Reading a nanobody's interface with phosphopantetheine adenylyltransferase

The surface this nanobody covers is a largely polar patch of helices and loops on bacterial phosphopantetheine adenylyltransferase. It takes in an acidic helix, a loop bearing a histidine and an aspartate, and a stretch of mixed charge near the C-terminus. All structures and outcomes here come from a structural model, so they are plausible predictions that no experiment has checked.

Target: MAVAVYPGSFDPVTNGHIDILERMSGVFDKIIVAVVHNVTKQALFTLDERVELIKESTKHLDNVEVEGFNGLLADFLKEKNVVVIIRGLRSITDFEYESHMSMMNKLLLPEVNTIFVMSDPQYIFVSSSGVKEAALLGGDVKRLVPAAVEKSLLEKYRAGKS

Starting binder: DVQLQESGGGLVQAGGSLRLSCAASGSISRLRIMGWWRQAPGKEREFVARIYRSGYTKLADSVKGRFTISIDSAENTLALQMNRLKPEDTAVYYCFANSYGLYWGQGTQVTVSS

Folding the sequences together gives this model.
Amino acid sequence: MAVAVYPGSFDPVTNGHIDILERMSGVFDKIIVAVVHNVTKQALFTLDERVELIKESTKHLDNVEVEGFNGLLADFLKEKNVVVIIRGLRSITDFEYESHMSMMNKLLLPEVNTIFVMSDPQYIFVSSSGVKEAALLGGDVKRLVPAAVEKSLLEKYRAGKS
Amino acid sequence: DVQLQESGGGLVQAGGSLRLSCAASGSISRLRIMGWWRQAPGKEREFVARIYRSGYTKLADSVKGRFTISIDSAENTLALQMNRLKPEDTAVYYCFANSYGLYWGQGTQVTVSS
Repeated sequence: MAVAVYPGSFDPVTNGHIDILERMSGVFDKIIVAVVHNVTKQALFTLDERVELIKESTKHLDNVEVEGFNGLLADFLKEKNVVVIIRGLRSITDFEYESHMSMMNKLLLPEVNTIFVMSDPQYIFVSSSGVKEAALLGGDVKRLVPAAVEKSLLEKYRAGKS
Repeated sequence: DVQLQESGGGLVQAGGSLRLSCAASGSISRLRIMGWWRQAPGKEREFVARIYRSGYTKLADSVKGRFTISIDSAENTLALQMNRLKPEDTAVYYCFANSYGLYWGQGTQVTVSS
């Protein structure tokens, strides 16, 4: 049984993330989307919101599980008995950061391997931070994020409008 | 936006065959994946089959060897060929497609009598 972990903040999940999940769901028997709980960062969405948005956006996939975790990714991987990490790459800047993180995870758990998946060209400019900035400024994000995420972004930025 | 229209459901005797179709229209140039889920009364929905843009397919274990999923890429019409039907295959069958958003059809009833 080939199982992989796809870790990230997913604040929020984007269509770039969903595209990677769909493609990798045909390669692995199961994918665990591991949503990092970082209480020291100012996330737009709570952990529970981020988990639910991913679940809503992956209802069509039978082999994707979603859960939050605290602490080191290496500890989560050991707890789940998983040695494969999936990460997406959009640019050379992503590669520098992701390669450093991959080496750190390897030091903490020597049996782990990180598989890098190139983003589809249509998503190379799509990031959670870019989507949040565009939505805050009134931009149309409909094609960049799942429908549930678009709705949730509008609600976050229009709260208190009554 | 994508519109999905299922057809081909109905009543069939156990051991029989049905072919479901799902026609996709609208903003369909970016379809990545299509497939079928089903739901019997009082039960949780259950995965049936999916097909990737590459032609790669996955079927649920419960239908392997009996069901075949295919797509006519020229017409963006998804098909589910269901052979050797059993009473436990009785359900509403929903097609889905994901492009810029995840879209579901309204469902088509399949009833398999013993």

Numbering runs sequentially along each chain, not by an antibody scheme. Each mutant is made from the running best, initially the starting binder, and its swaps carry forward only if it outranks that design.

Q: In CDR3, binder N98 touches and hydrogen-bonds to target E22 and H60, while binder Y100 rests on target R143 and bonds through its backbone to N15. Is N98→Y + Y100→D an upgrade over the running best?

A: No, it is predicted to be a large downgrade. The mutant finds no reliable placement. Tyrosine may be too bulky for position 98, though this pair cannot separate the two effects.

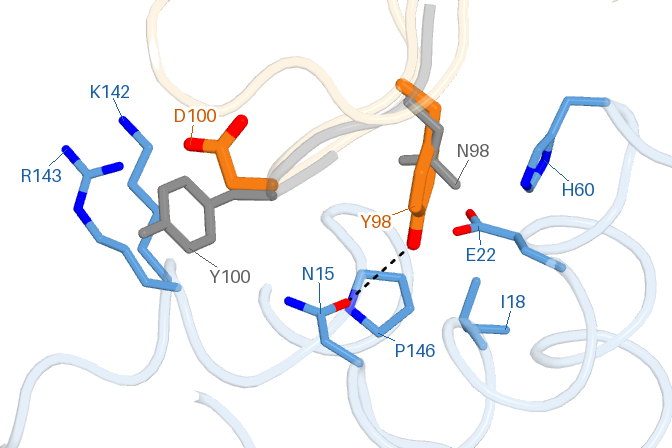
N98→Y + Y100→D near target N15, E22, H60 and R143, with old side chains gray, new ones orange and target residues blue. In every panel, a dashed line is a polar contact in that particular model; the description keeps to bonds found in a majority of the models.

Q: Binder Y52 hydrogen-bonds to target S25 and the G26 backbone, and binder L102 lies against target H60. Imagine a version differing only by Y52→N + L102→V. How would its affinity compare?

A: Its predicted affinity is far lower, and its position on the target is uncertain. Both side chains shorten, so either might fall short of its partners.

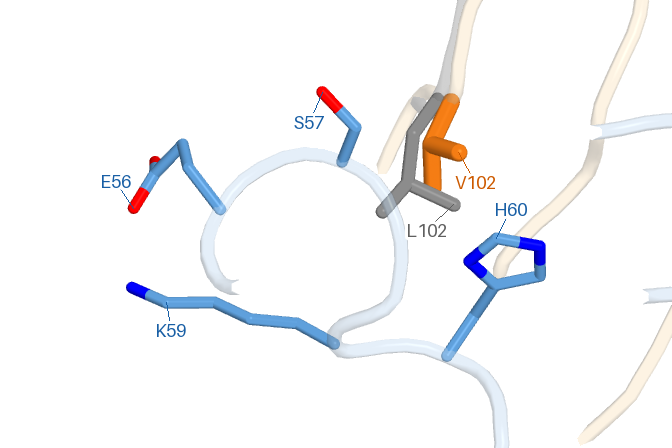
L102→V beside target K59 and H60.

Q: Binder K58, in CDR2, forms a salt bridge with target D62. Does K58→E leave binding better or worse?

A: Far worse, by prediction, with no convincing complex. Reversing the charge probably turns an attraction to the aspartate into a repulsion.

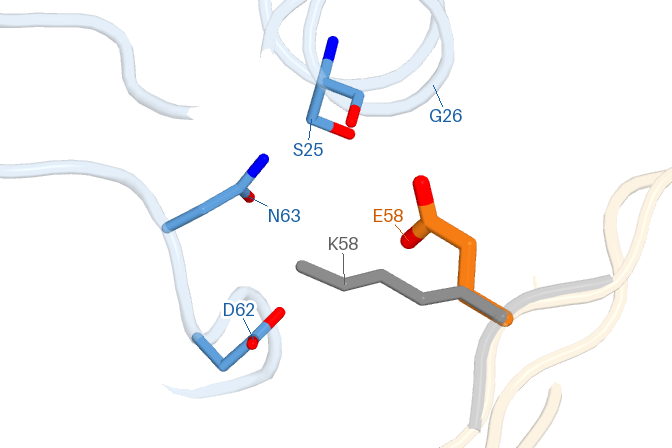
K58→E laid onto the earlier design's pose, near target D62 and N63.

Q: Binder Y52 meets target S25 and G26, and binder F96 presses on target H60. If Y52→H + F96→Q went in, would the complex be more or less stable?

A: Much less stable in the model, which cannot place it with confidence. Histidine may not reach tyrosine's partners, and glutamine offers H60 no ring, but neither swap can be blamed alone.

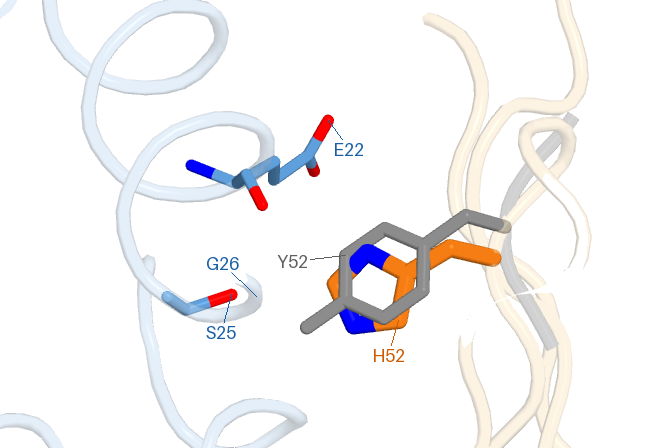
Y52→H beside target E22, S25 and G26.

Q: Binder R50, in CDR2, pairs with target D62, touches L61, and hydrogen-bonds to N63 and the S25 backbone. Is binding enhanced by R50→K?

A: No, predicted binding is greatly diminished, and no clear pose emerges. Lysine keeps the charge, so the likely loss is arginine's longer reach and forked tip, which can bond to helix and loop at once.

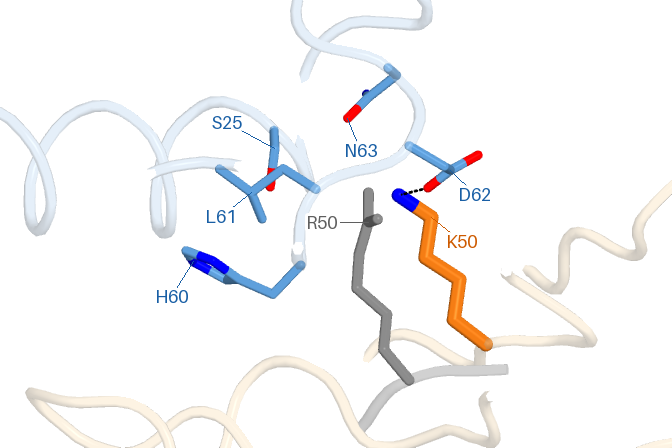
R50→K among target S25, L61, D62 and N63.

Q: Is K58→G, which removes the binder side chain paired with target D62, an upgrade for binding?

A: No, it is a steep computed downgrade, without a dependable pose. Glycine brings no repelling charge, which suggests that the salt bridge itself matters, although added backbone flexibility could contribute.

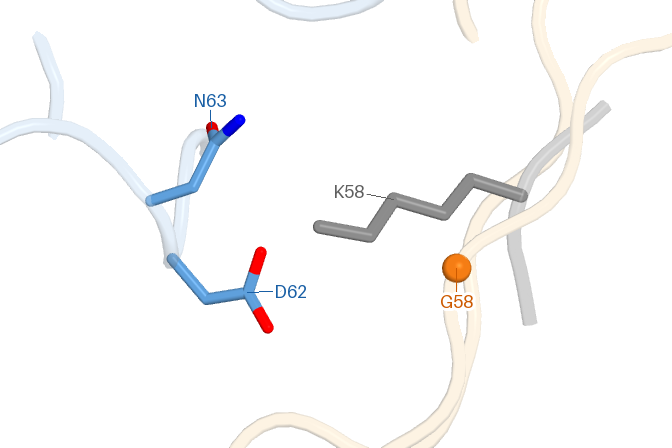
K58→G beside target D62 and N63.

Q: Binder L102 leans on target H60 from CDR3. Imagine L102→M as the only difference. How would affinity compare?

A: It is expected to be much lower, and the model settles on no arrangement. Methionine is also hydrophobic, so the length or shape of the side chain may be what counts.

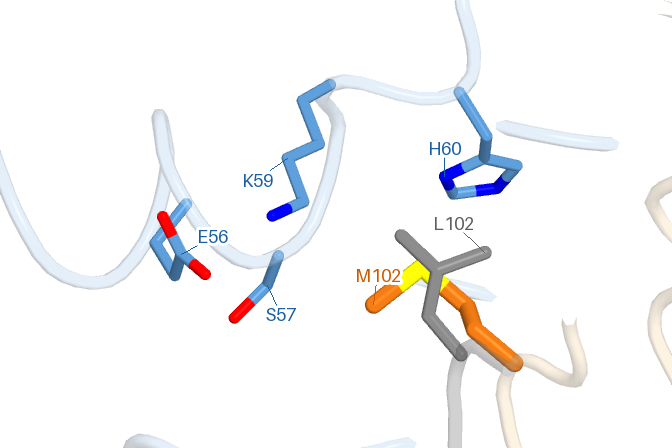
L102→M near target E56, S57, K59 and H60.

Q: Binder R50 spans from target S25 to L61, D62 and N63. Tell me whether R50→N leaves binding better or worse.

A: Predicted binding is far worse. The asparagine only grazes target H60 and L61, and binder Y52 loses its hydrogen bond to the target's G26 backbone. A short, neutral side chain apparently cannot replace arginine's network.

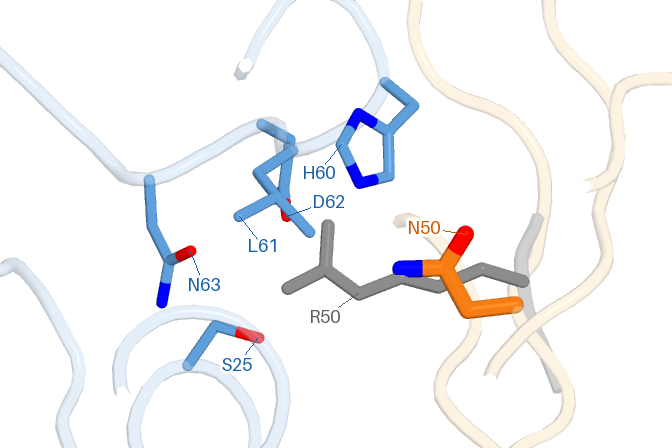
R50→N with target S25, H60, L61, D62 and N63.

Q: Binder F96, in CDR3, sets its ring against target H60. With F96→I, would the complex be more or less stable?

A: Far less stable, as modelled. Isoleucine still touches H60, and binder Y52 gains a hydrogen bond to the target's S25 backbone while binder L102 reaches target K59. However, binder W37 and R50 lose their bonds to the backbones of target H60 and S25, and binder W104 leaves H60. The flat ring may help seat these neighbors.

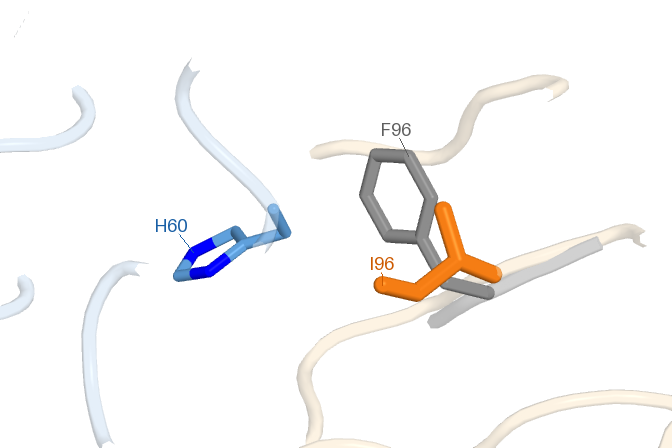
F96→I beside target H60.

Q: Is binding enhanced by L102→K, which puts a charge where the binder's leucine meets target H60?

A: No, it is predicted to be sharply diminished, with no trustworthy pose. Like methionine, lysine is long and flexible and may fit poorly, and its charge could be costly to bury.

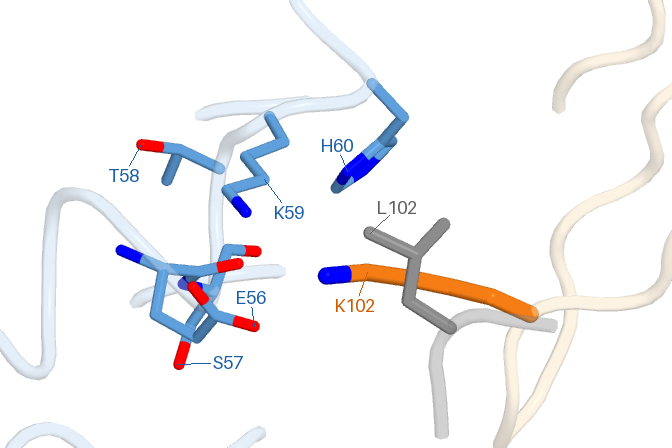
L102→K alongside target E56 through H60.

Q: Binder N98 hydrogen-bonds to target E22 and H60, and binder L102 touches that same histidine. Is N98→T + L102→T an upgrade?

A: No, it is a predicted downgrade, though a milder one. T98 touches both partners but bonds only to E22, while T102 both touches and bonds to H60. Binder R32 loses its hydrogen bond to target Y123. The new bond to H60 seems not to repay the losses, and each swap's share is unknown.

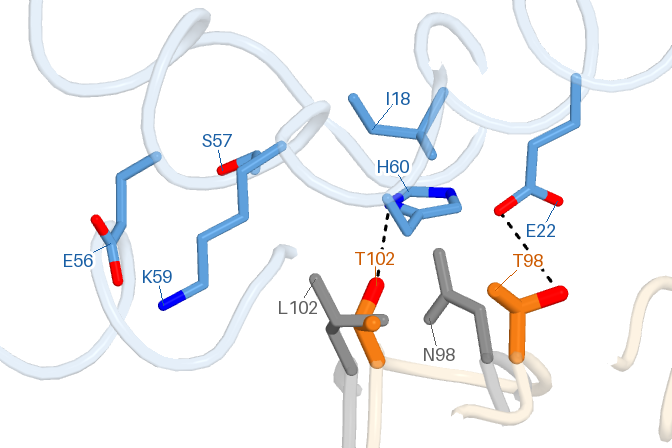
N98→T + L102→T near target E22 and H60.

Q: Imagine N98→F alone, replacing the binder amide that links target E22 and H60. How would affinity compare?

A: Computed affinity is far lower, and the docking is unresolved. Phenylalanine cannot make those hydrogen bonds and probably crowds the site, as tyrosine may have done.

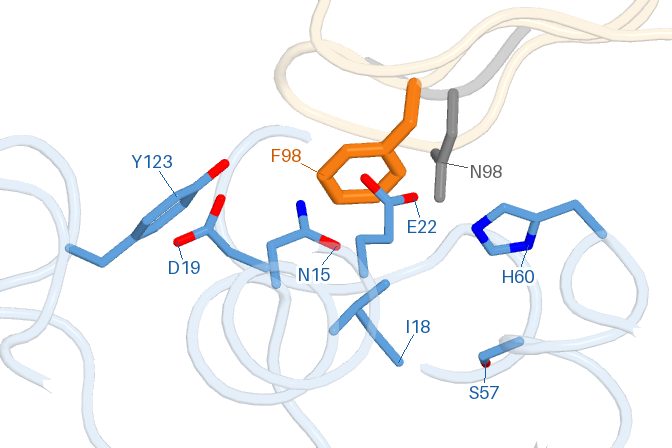
N98→F among target I18, D19, E22 and H60.

Q: Tell me whether F96→L, exchanging the binder's ring on target H60 for a branched chain, leaves binding better or worse.

A: Much worse in the prediction, which yields no firm pose. Together with isoleucine, this suggests that hydrophobic character is not enough at position 96.

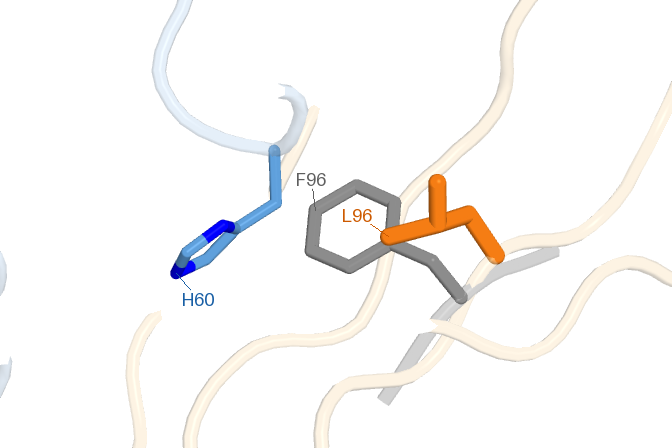
F96→L next to target H60.

Q: Binder L102 offers target H60 a nonpolar surface. If L102→N went in, would the complex be more or less stable?

A: It is expected to be far less stable, and no contacts can be read reliably. Polarity alone is an unlikely explanation, since the mutant with threonine here stays docked. Leucine's particular fit may matter more. The starting binder remains the running best.

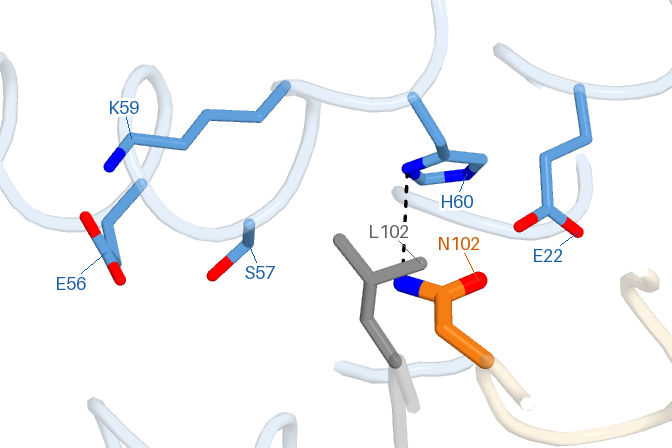
L102→N near target E22, S57, K59 and H60.

Q: Binder F96 contacts target H60 through its ring. Is binding enhanced by F96→Y?

A: Yes, predicted binding is enhanced, and this mutant becomes the running best. Tyrosine stays against H60 and adds a hydrogen bond to its backbone. It probably succeeds by keeping the aromatic face that isoleucine, leucine and glutamine lack, while supplying a hydroxyl within reach of the main chain.

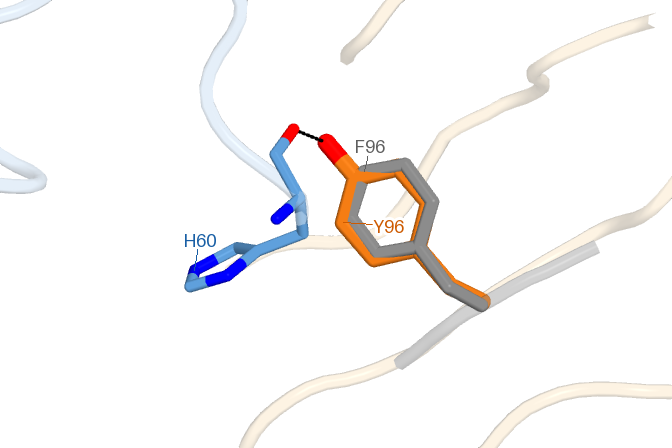
F96→Y beside target H60.

Q: In the running best, binder Y56 in CDR2 covers target G26, while binder Y100 hydrogen-bonds to target Q122 and rests on R143. Is Y56→L + Y100→D an upgrade?

A: Yes, it is a predicted upgrade, and both swaps join Y96. L56 still covers G26, and D100 stays on R143 but gives up the Q122 bond. Binder Y52 and N98 gain packing against target E22 and H60 respectively, binder W104 loses contact with target K59, and binder R30 comes near the like-charged target R143.

Aspartate may suit this positive neighborhood, but no salt bridge appears, and neither swap can take the credit alone. Its acceptance here does suggest that N98→Y was the trouble in their earlier pairing.

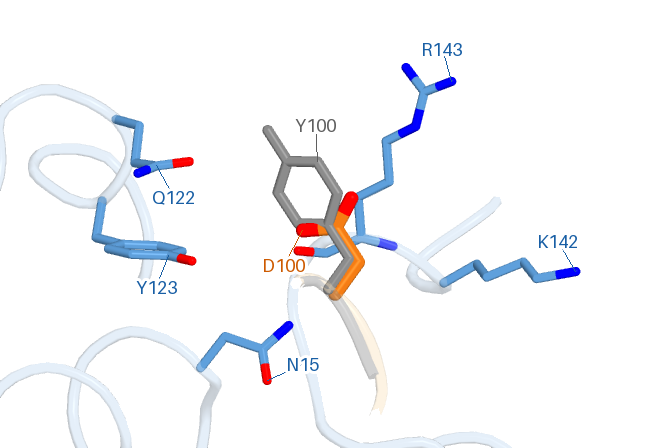
Y100→D among target N15, Q122, Y123, K142 and R143.

Q: Binder G101, in CDR3, makes no lasting contact with the target. Imagine a version differing from the running best only by G101→R. How would its affinity compare?

A: Its predicted affinity is higher, and the swap is kept. Arginine lies along target K142 and A147 and forms a salt bridge with E150. Binder D100 gains a hydrogen bond to target Y123, while binder D1 loses its salt bridge to target K142. Reaching additional surface likely outweighs that loss.

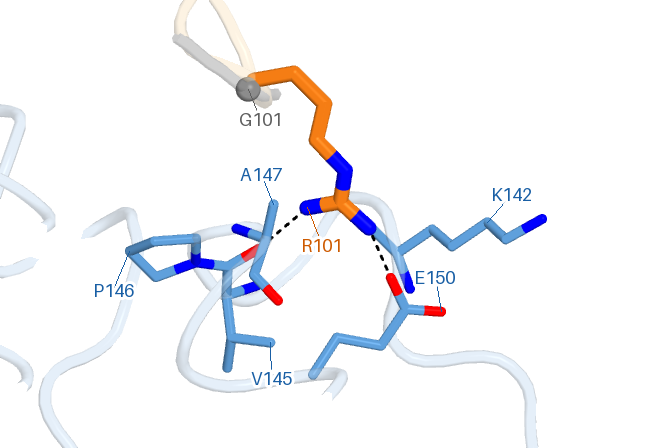
G101→R near target K142, A147 and E150.

The overall best design carries Y56→L + F96→Y + Y100→D + G101→R. It ranks far above the starting binder, and its interface is predicted with confidence.

Final binder: DVQLQESGGGLVQAGGSLRLSCAASGSISRLRIMGWWRQAPGKEREFVARIYRSGLTKLADSVKGRFTISIDSAENTLALQMNRLKPEDTAVYYCYANSDRLYWGQGTQVTVSS

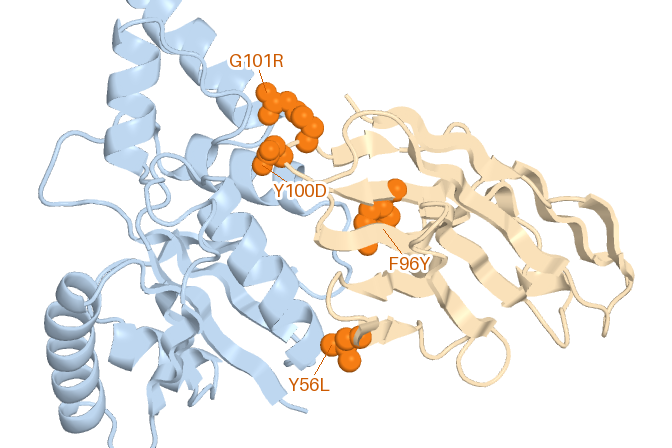
The whole final complex, with the target pale blue, the binder pale orange and the side chains that differ from the start as orange spheres.

On this target, the predictions favor a binder that surrounds H60 and meets D62 with positive charge. Around target H60, that means an aromatic ring at binder position 96, preferably tyrosine, a small hydrogen-bonding asparagine at 98 and leucine at 102, flanked by framework W37 and W104. At target D62, it means lysine at binder position 58 and specifically arginine at 50. Binder R32 and Y52 hold the acidic helix in the model, though neither is tested alone.

The predictions also favor arginine at binder position 101, reaching target E150, and leucine at 56 together with aspartate at 100. They argue against removing or reversing the charge at 58, shortening 50, giving up the ring at 96, putting a bulky ring at 98, or exchanging the leucine at 102. Even conservative swaps, such as arginine to lysine at 50 or leucine to methionine at 102, carry a large predicted cost.